Student: The target is the protein component of bacterial ribonuclease P: MRFKRFKLRKRKDIQRVFNEGDSISNENFSIKILLKKPEKEKGEEKNIDAKNELKIDFRFTVIVPKKAVKLAVRRNRIKRIVREAIRFLIKENKMFEGDMVIIVKNDISSLKSYNVKTEIEKILQKYMNNELQEDTQ

The starting design is a 64-residue minibinder: EDEEEEERLFLRTIRKIIEQIEEAAEEGDEESREIIEDLLFQLEFLLAMYSGNKDYDYDDEDDQ

Computed backbone of the complex, before any changes:
């Protein structure tokens, strides 16, 4: 699967998202996002966009805690539903560069992947709007 | 080596979440209660991930 490269696997990287990332929640999901930001160099900050190299660096993991969903069969189904929803968003170029942790807070095993995709898209849209509204709009 | 670095990051992350809970608890309003509930959910996950549910990092079961 081409989407295996989008998996956030290392515990250290996941912990960094919790430590440094932003949090967005709704009824079904708690989403942690750590955007990839350019670091300032000595003297001046420079963007490194001069190259036409691949800059898509998005990784994610889906977490379904036992406290939220007790049956392992349902947890696995939920993970599959959410991963498929994210695949839709990746194919539509609606992701960002960075790491994302999605925590599922309710048993959504009866939802379709497209409905979950739409819900996650709305959460991300709201988050991105808030990031941009720090400016004088 | 890497395990000690992971442990330090884990402890730092837990402390940060606990501090955020304490700050919200001092406010004591309705918005702060919702913030605390979300932070407690995050804390429970991090404790589970570190203490025994390390297969959250495994991907062979669901993708292949």

Where do they meet?

Tutor: At a hydrophobic patch around the target's I14, F18 and I63, bordered by lysines and arginines. The binder's first helix lays L9, F10 and T13 along the target helix spanning K12 to N19. Its second helix presents F41, Q42, F45, L46 and M49, followed by a short strand and an acidic tail. Every verdict on binding comes from a predicted interface, so structures and outcomes alike are computed, not measured.

Student: What does E44R+D59E do?

Tutor: Predicted affinity stays about the same. In the binder's second helix, E44 forms a salt bridge with target K67, whereas R44 finds no lasting partner. In the tail, D59 rests against target K7, while E59 makes a backbone hydrogen bond to K7 and a salt bridge with target R9. The starting design remains the parent, the best design so far, on which each candidate is built.

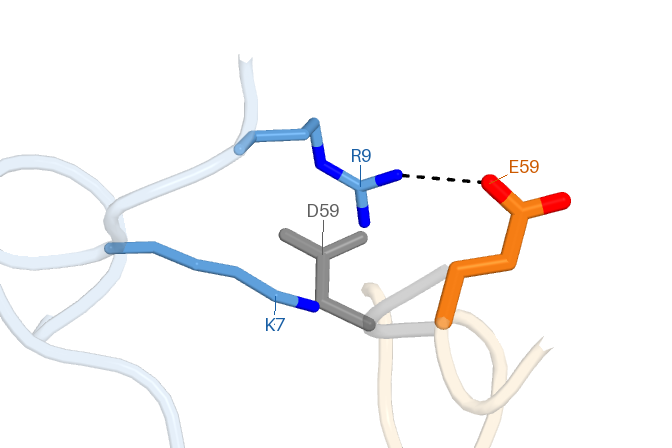
D59E near target K7 and R9, with the old side chain gray, the new one orange and target residues blue. Throughout, dashed lines are the polar contacts of just the one model drawn; only those that persist from model to model count as bonds in the text.

Student: And D59E alone?

Tutor: The modelled interaction is essentially unchanged. This time E59 only grazes target K7, so its salt bridge with R9 seems an undependable feature. The parent stays.

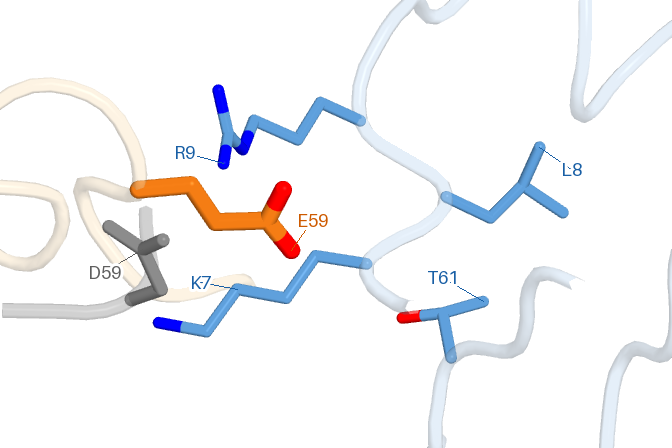
D59E with target K7, L8, R9 and T61.

Student: How does L46I fare?

Tutor: It is predicted to bind about as well as the parent, and is not adopted. L46, in the second helix, lies against target F18. Isoleucine branches closer to the backbone, but this candidate's placement is too uncertain to say what becomes of that contact.

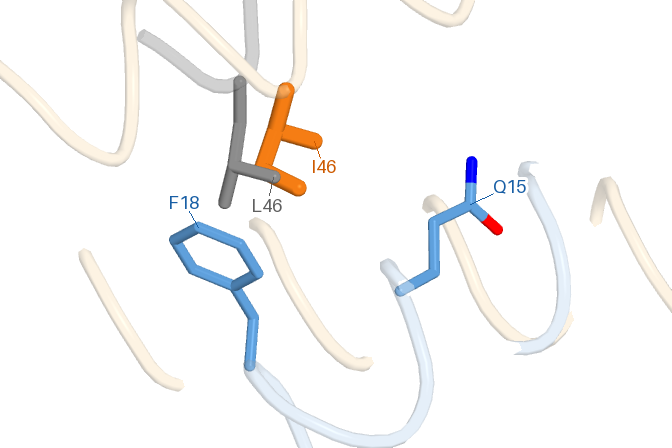
L46I beside target Q15 and F18.

Student: What about A48S+D63E?

Tutor: Predicted affinity holds level, so neither replacement is kept. Position 48, in the second helix, has no consistent target contact as alanine or serine. In the tail, the salt bridge from position 63 moves from target K7 to R9, plausibly an even trade between positive partners.

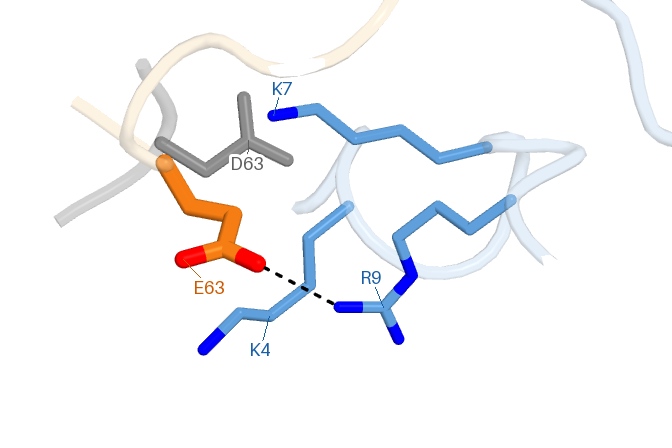
D63E with target K4, K7 and R9, the old binder superimposed on the new pose.

Student: What happens with Y56I?

Tutor: There is no real change in predicted binding, and the parent stands. Y56, on the binder's strand, only brushes the target stretch from I63 to K66. The isoleucine candidate cannot be placed reliably, so contacts offer no explanation.

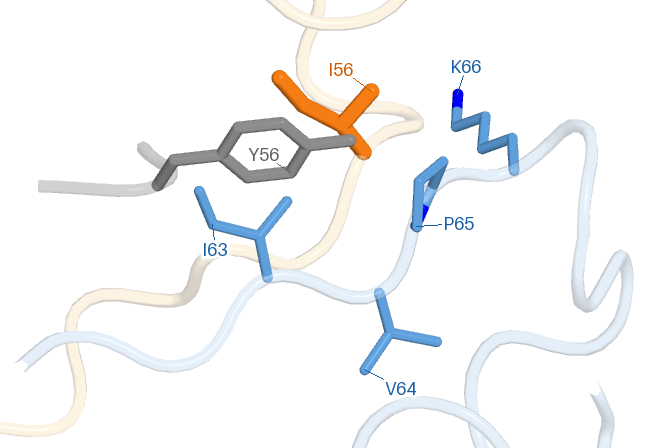
Y56I near target I63, V64, P65 and K66, the variant superimposed on the earlier pose.

Student: And D62Q?

Tutor: The modelled interaction is about as strong as before. The tail's D62 forms a salt bridge with target R83, while neutral glutamine holds on to nothing consistently. That bridge appears dispensable, but the parent stays.

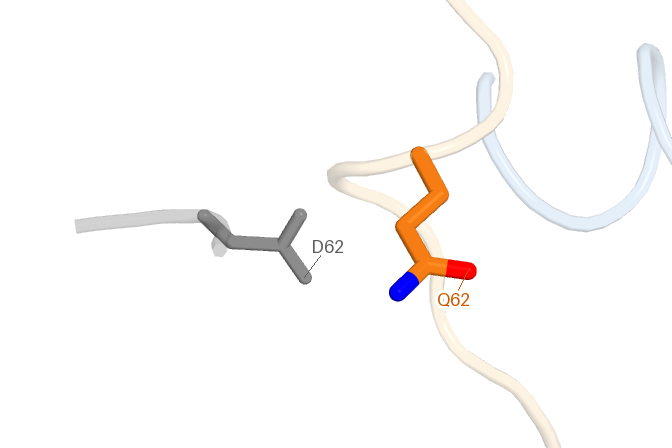
D62Q, with the old binder overlaid on the new pose and no target residue near enough to draw.

Student: What does D62T do at the same position?

Tutor: It also leaves predicted affinity where it is, and is set aside. Threonine gives up the bridge to target R83 and only skims target K7. Two neutral substitutes now suggest that this charge contributes little.

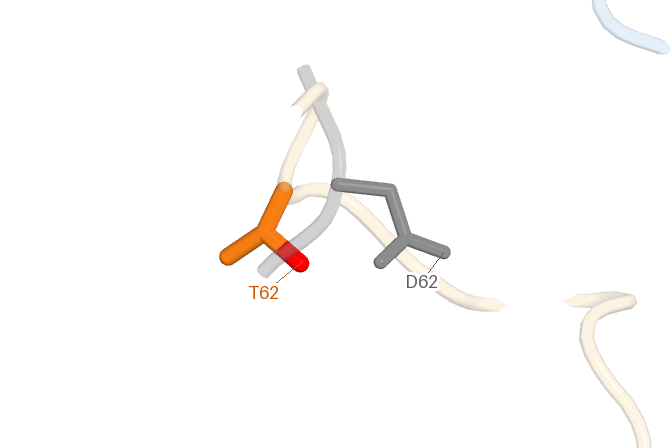
D62T, with the old binder overlaid on the new pose and no target residue in drawing range.

Student: How about Q42S?

Tutor: This candidate is predicted to bind more tightly and becomes the parent. Q42, in the second helix, sits against target F18 and hydrogen-bonds to target K32, and serine does both too. The contacts alone therefore don't explain the gain. Perhaps the shorter side chain makes the same bond with less crowding, or has less flexibility to lose.

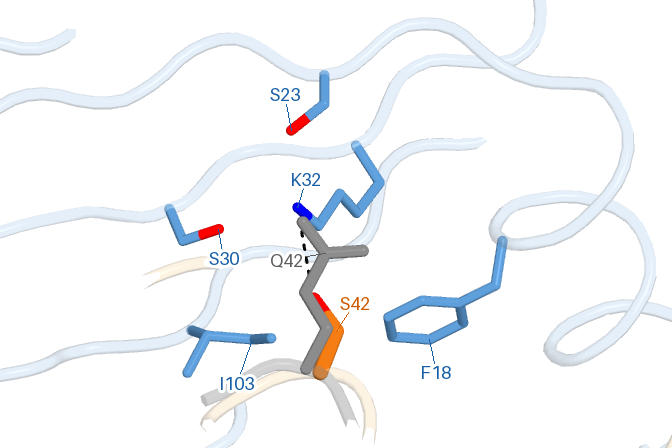
Q42S among target F18, S23, S30, K32 and I103.

Student: On that parent, what does M49Y do?

Tutor: Predicted affinity decreases, so methionine stays. From the second helix, M49 nestles against target R11, I14 and Q15. A rigid tyrosine ring may fit there less well than a flexible chain, though the candidate has no trustworthy pose to confirm it.

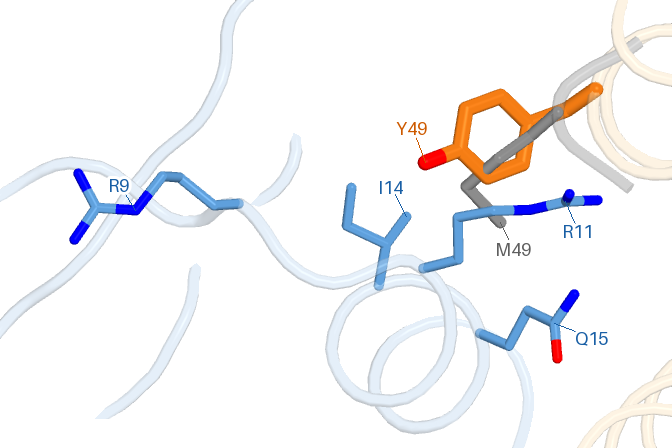
M49Y with target R9, R11, I14 and Q15.

Student: And F45M+D59Q?

Tutor: The modelled interaction gets weaker, and the pair is dropped. In the parent, F45 reaches from the second helix to target I14, F18 and I63, while the tail's D59 now has no stable contact. Losing an aromatic ring from the hydrophobic patch is the likelier cause, but the replacements come together and the new pose is uncertain.

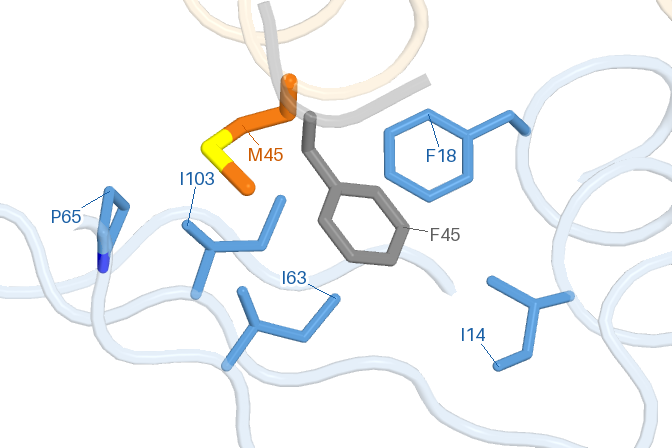
F45M among target I14, F18, I63, P65 and I103.

Student: What comes of E44R+Y56F?

Tutor: Predicted affinity increases, and both replacements join Q42S in the parent. R44 again gives up the salt bridge to target K67. On the strand, Y56 leans on target I63, whereas F56 reaches both I63 and P65. The pose shifts, and binder K54 gains a backbone hydrogen bond to target K66. Binder D55 and D57 also pair backbone to backbone with target K66 and V64, respectively.

Student: Can either replacement take the credit?

Tutor: Not with certainty. Removing the hydroxyl may let the ring settle on a nonpolar surface and bring the strands together. The earlier candidate containing E44R shows no predicted gain, which points toward Y56F, but it has a different parent and neither replacement appears alone.

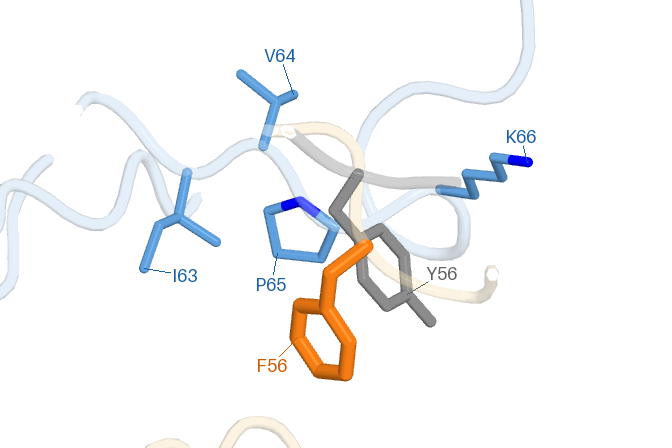
Y56F with target I63, V64, P65 and K66, the old binder superimposed on the new pose.

Student: How does M49L do?

Tutor: It is predicted to bind more weakly and is not kept. Leucine still lies against target R11 and I14 and makes a backbone hydrogen bond to R11, but it loses methionine's contact with Q15. Binder D57 also stops resting on target V64. Hydrophobicity alone seems insufficient here, and methionine's longer, unbranched shape may matter.

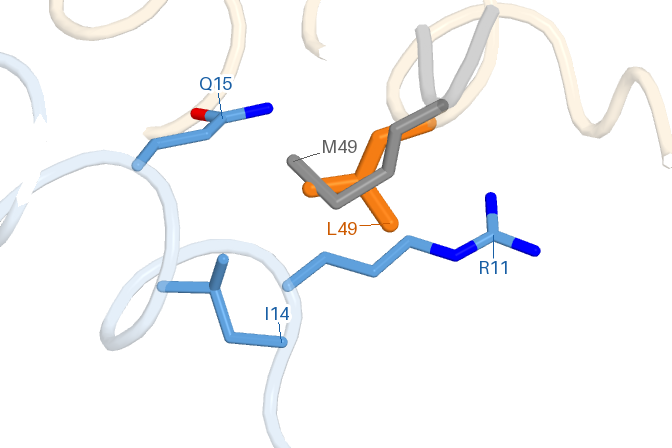
M49L beside target R11, I14 and Q15.

Student: What about R8E?

Tutor: Predicted binding is much the same, so the parent is retained. Position 8 of the binder's first helix makes no persistent target contact with either charge. Adding an acid there brings no evident benefit, even against such a basic target.

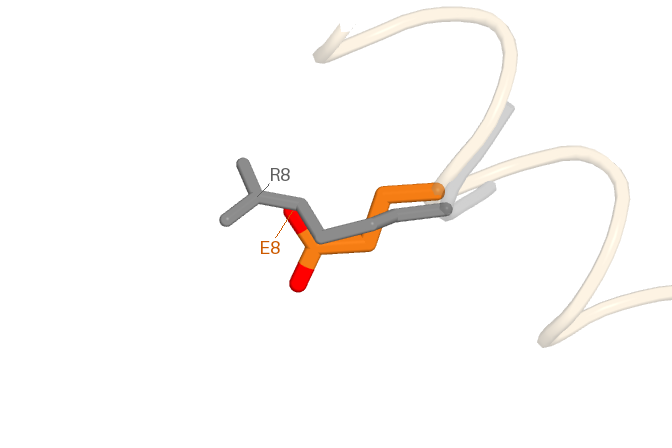
R8E, with no target residue close enough to show.

Student: And E5G+M49F?

Tutor: With this pair the modelled interaction gets weaker, and neither is carried forward. Position 5, in the first helix, only grazes target K12 before and after, although glycine can destabilize a helix. F49 touches target R11 and I14 but, like leucine, misses Q15, even as binder F10 gains a backbone hydrogen bond to that residue. The result fits a preference for methionine at 49, though E5G may share the blame.

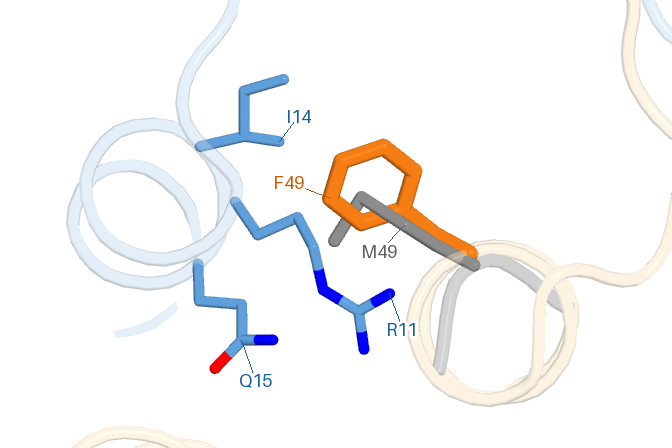
M49F beside target R11, I14 and Q15.

Student: What does F41L do?

Tutor: The modelled interaction gets stronger, making this candidate the parent. F41, in the second helix, contacts target P65, I103 and K105, and leucine keeps I103 and K105 while letting go of P65. A lost contact doesn't explain a gain. One possibility is that the smaller side chain fits more comfortably now that binder F56 also lies on P65.

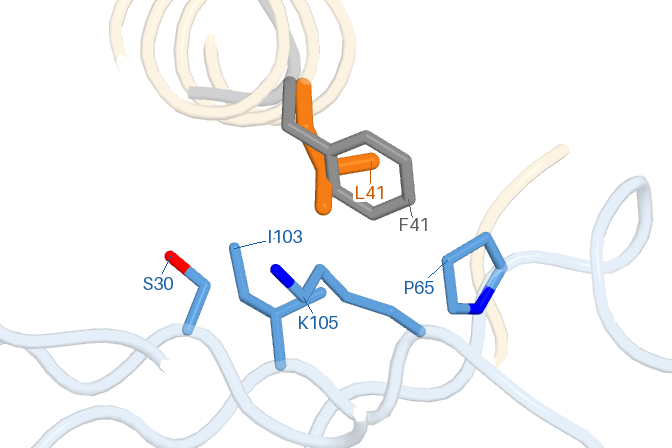
F41L with target S30, P65, I103 and K105.

Student: And D59E on this parent?

Tutor: Predicted affinity is about unchanged, so aspartate stays. Here D59 forms a salt bridge with target R83. E59 merely brushes target K7, and binder D60 takes over the bridge, suggesting that neighboring acids in the tail can cover for one another.

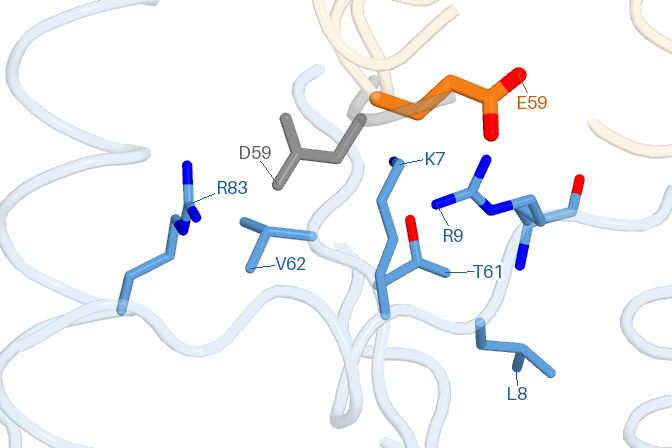
D59E with target K7, L8, R9, T61, V62 and R83.

Student: Which design is best overall?

Tutor: The one carrying F41L+Q42S+E44R+Y56F, which is predicted to bind far more tightly than the start: EDEEEEERLFLRTIRKIIEQIEEAAEEGDEESREIIEDLLLSLRFLLAMYSGNKDFDYDDEDDQ

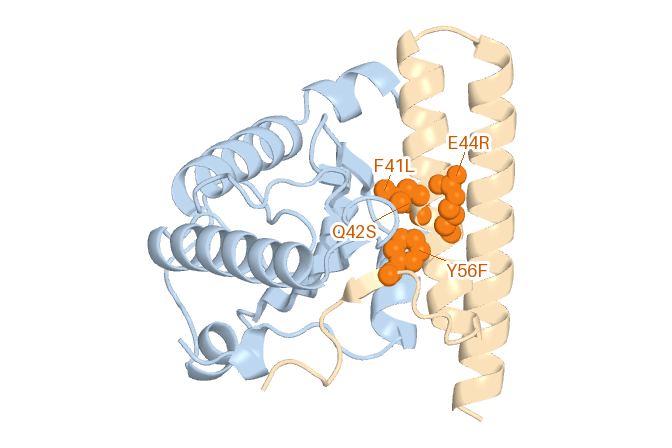
The whole final complex, with the target pale blue, the binder pale orange and the side chains changed by F41L+Q42S+E44R+Y56F as orange spheres.

Student: So what does this target want from a binder?

Tutor: The predictions favor a hydrophobic helix face, with binder F45, L46 and M49 covering target I14, Q15, F18 and I63. Flexible methionine is preferred at 49, and probably an aromatic ring at 45. Nearby, smaller side chains do better: leucine at 41 against target I103 and K105, and serine at 42, hydrogen-bonded to target K32. They also favor a strand paired with target V64 and K66, with phenylalanine at 56 over target I63 and P65, although that gain is seen only alongside R44.

Around this core, binder L9 and T13 lie along the target helix, and acids meet the basic rim: binder E5, E6, D38 and D59 pair with target K12, R11, K32 and R83, respectively, and binder D57 with target R75 and K79. Adjusting the tail's acids or reversing the charge at binder position 8 makes little predicted difference. The predictions argue against leucine or aromatic rings at 49 and, less firmly, against giving up the ring at 45.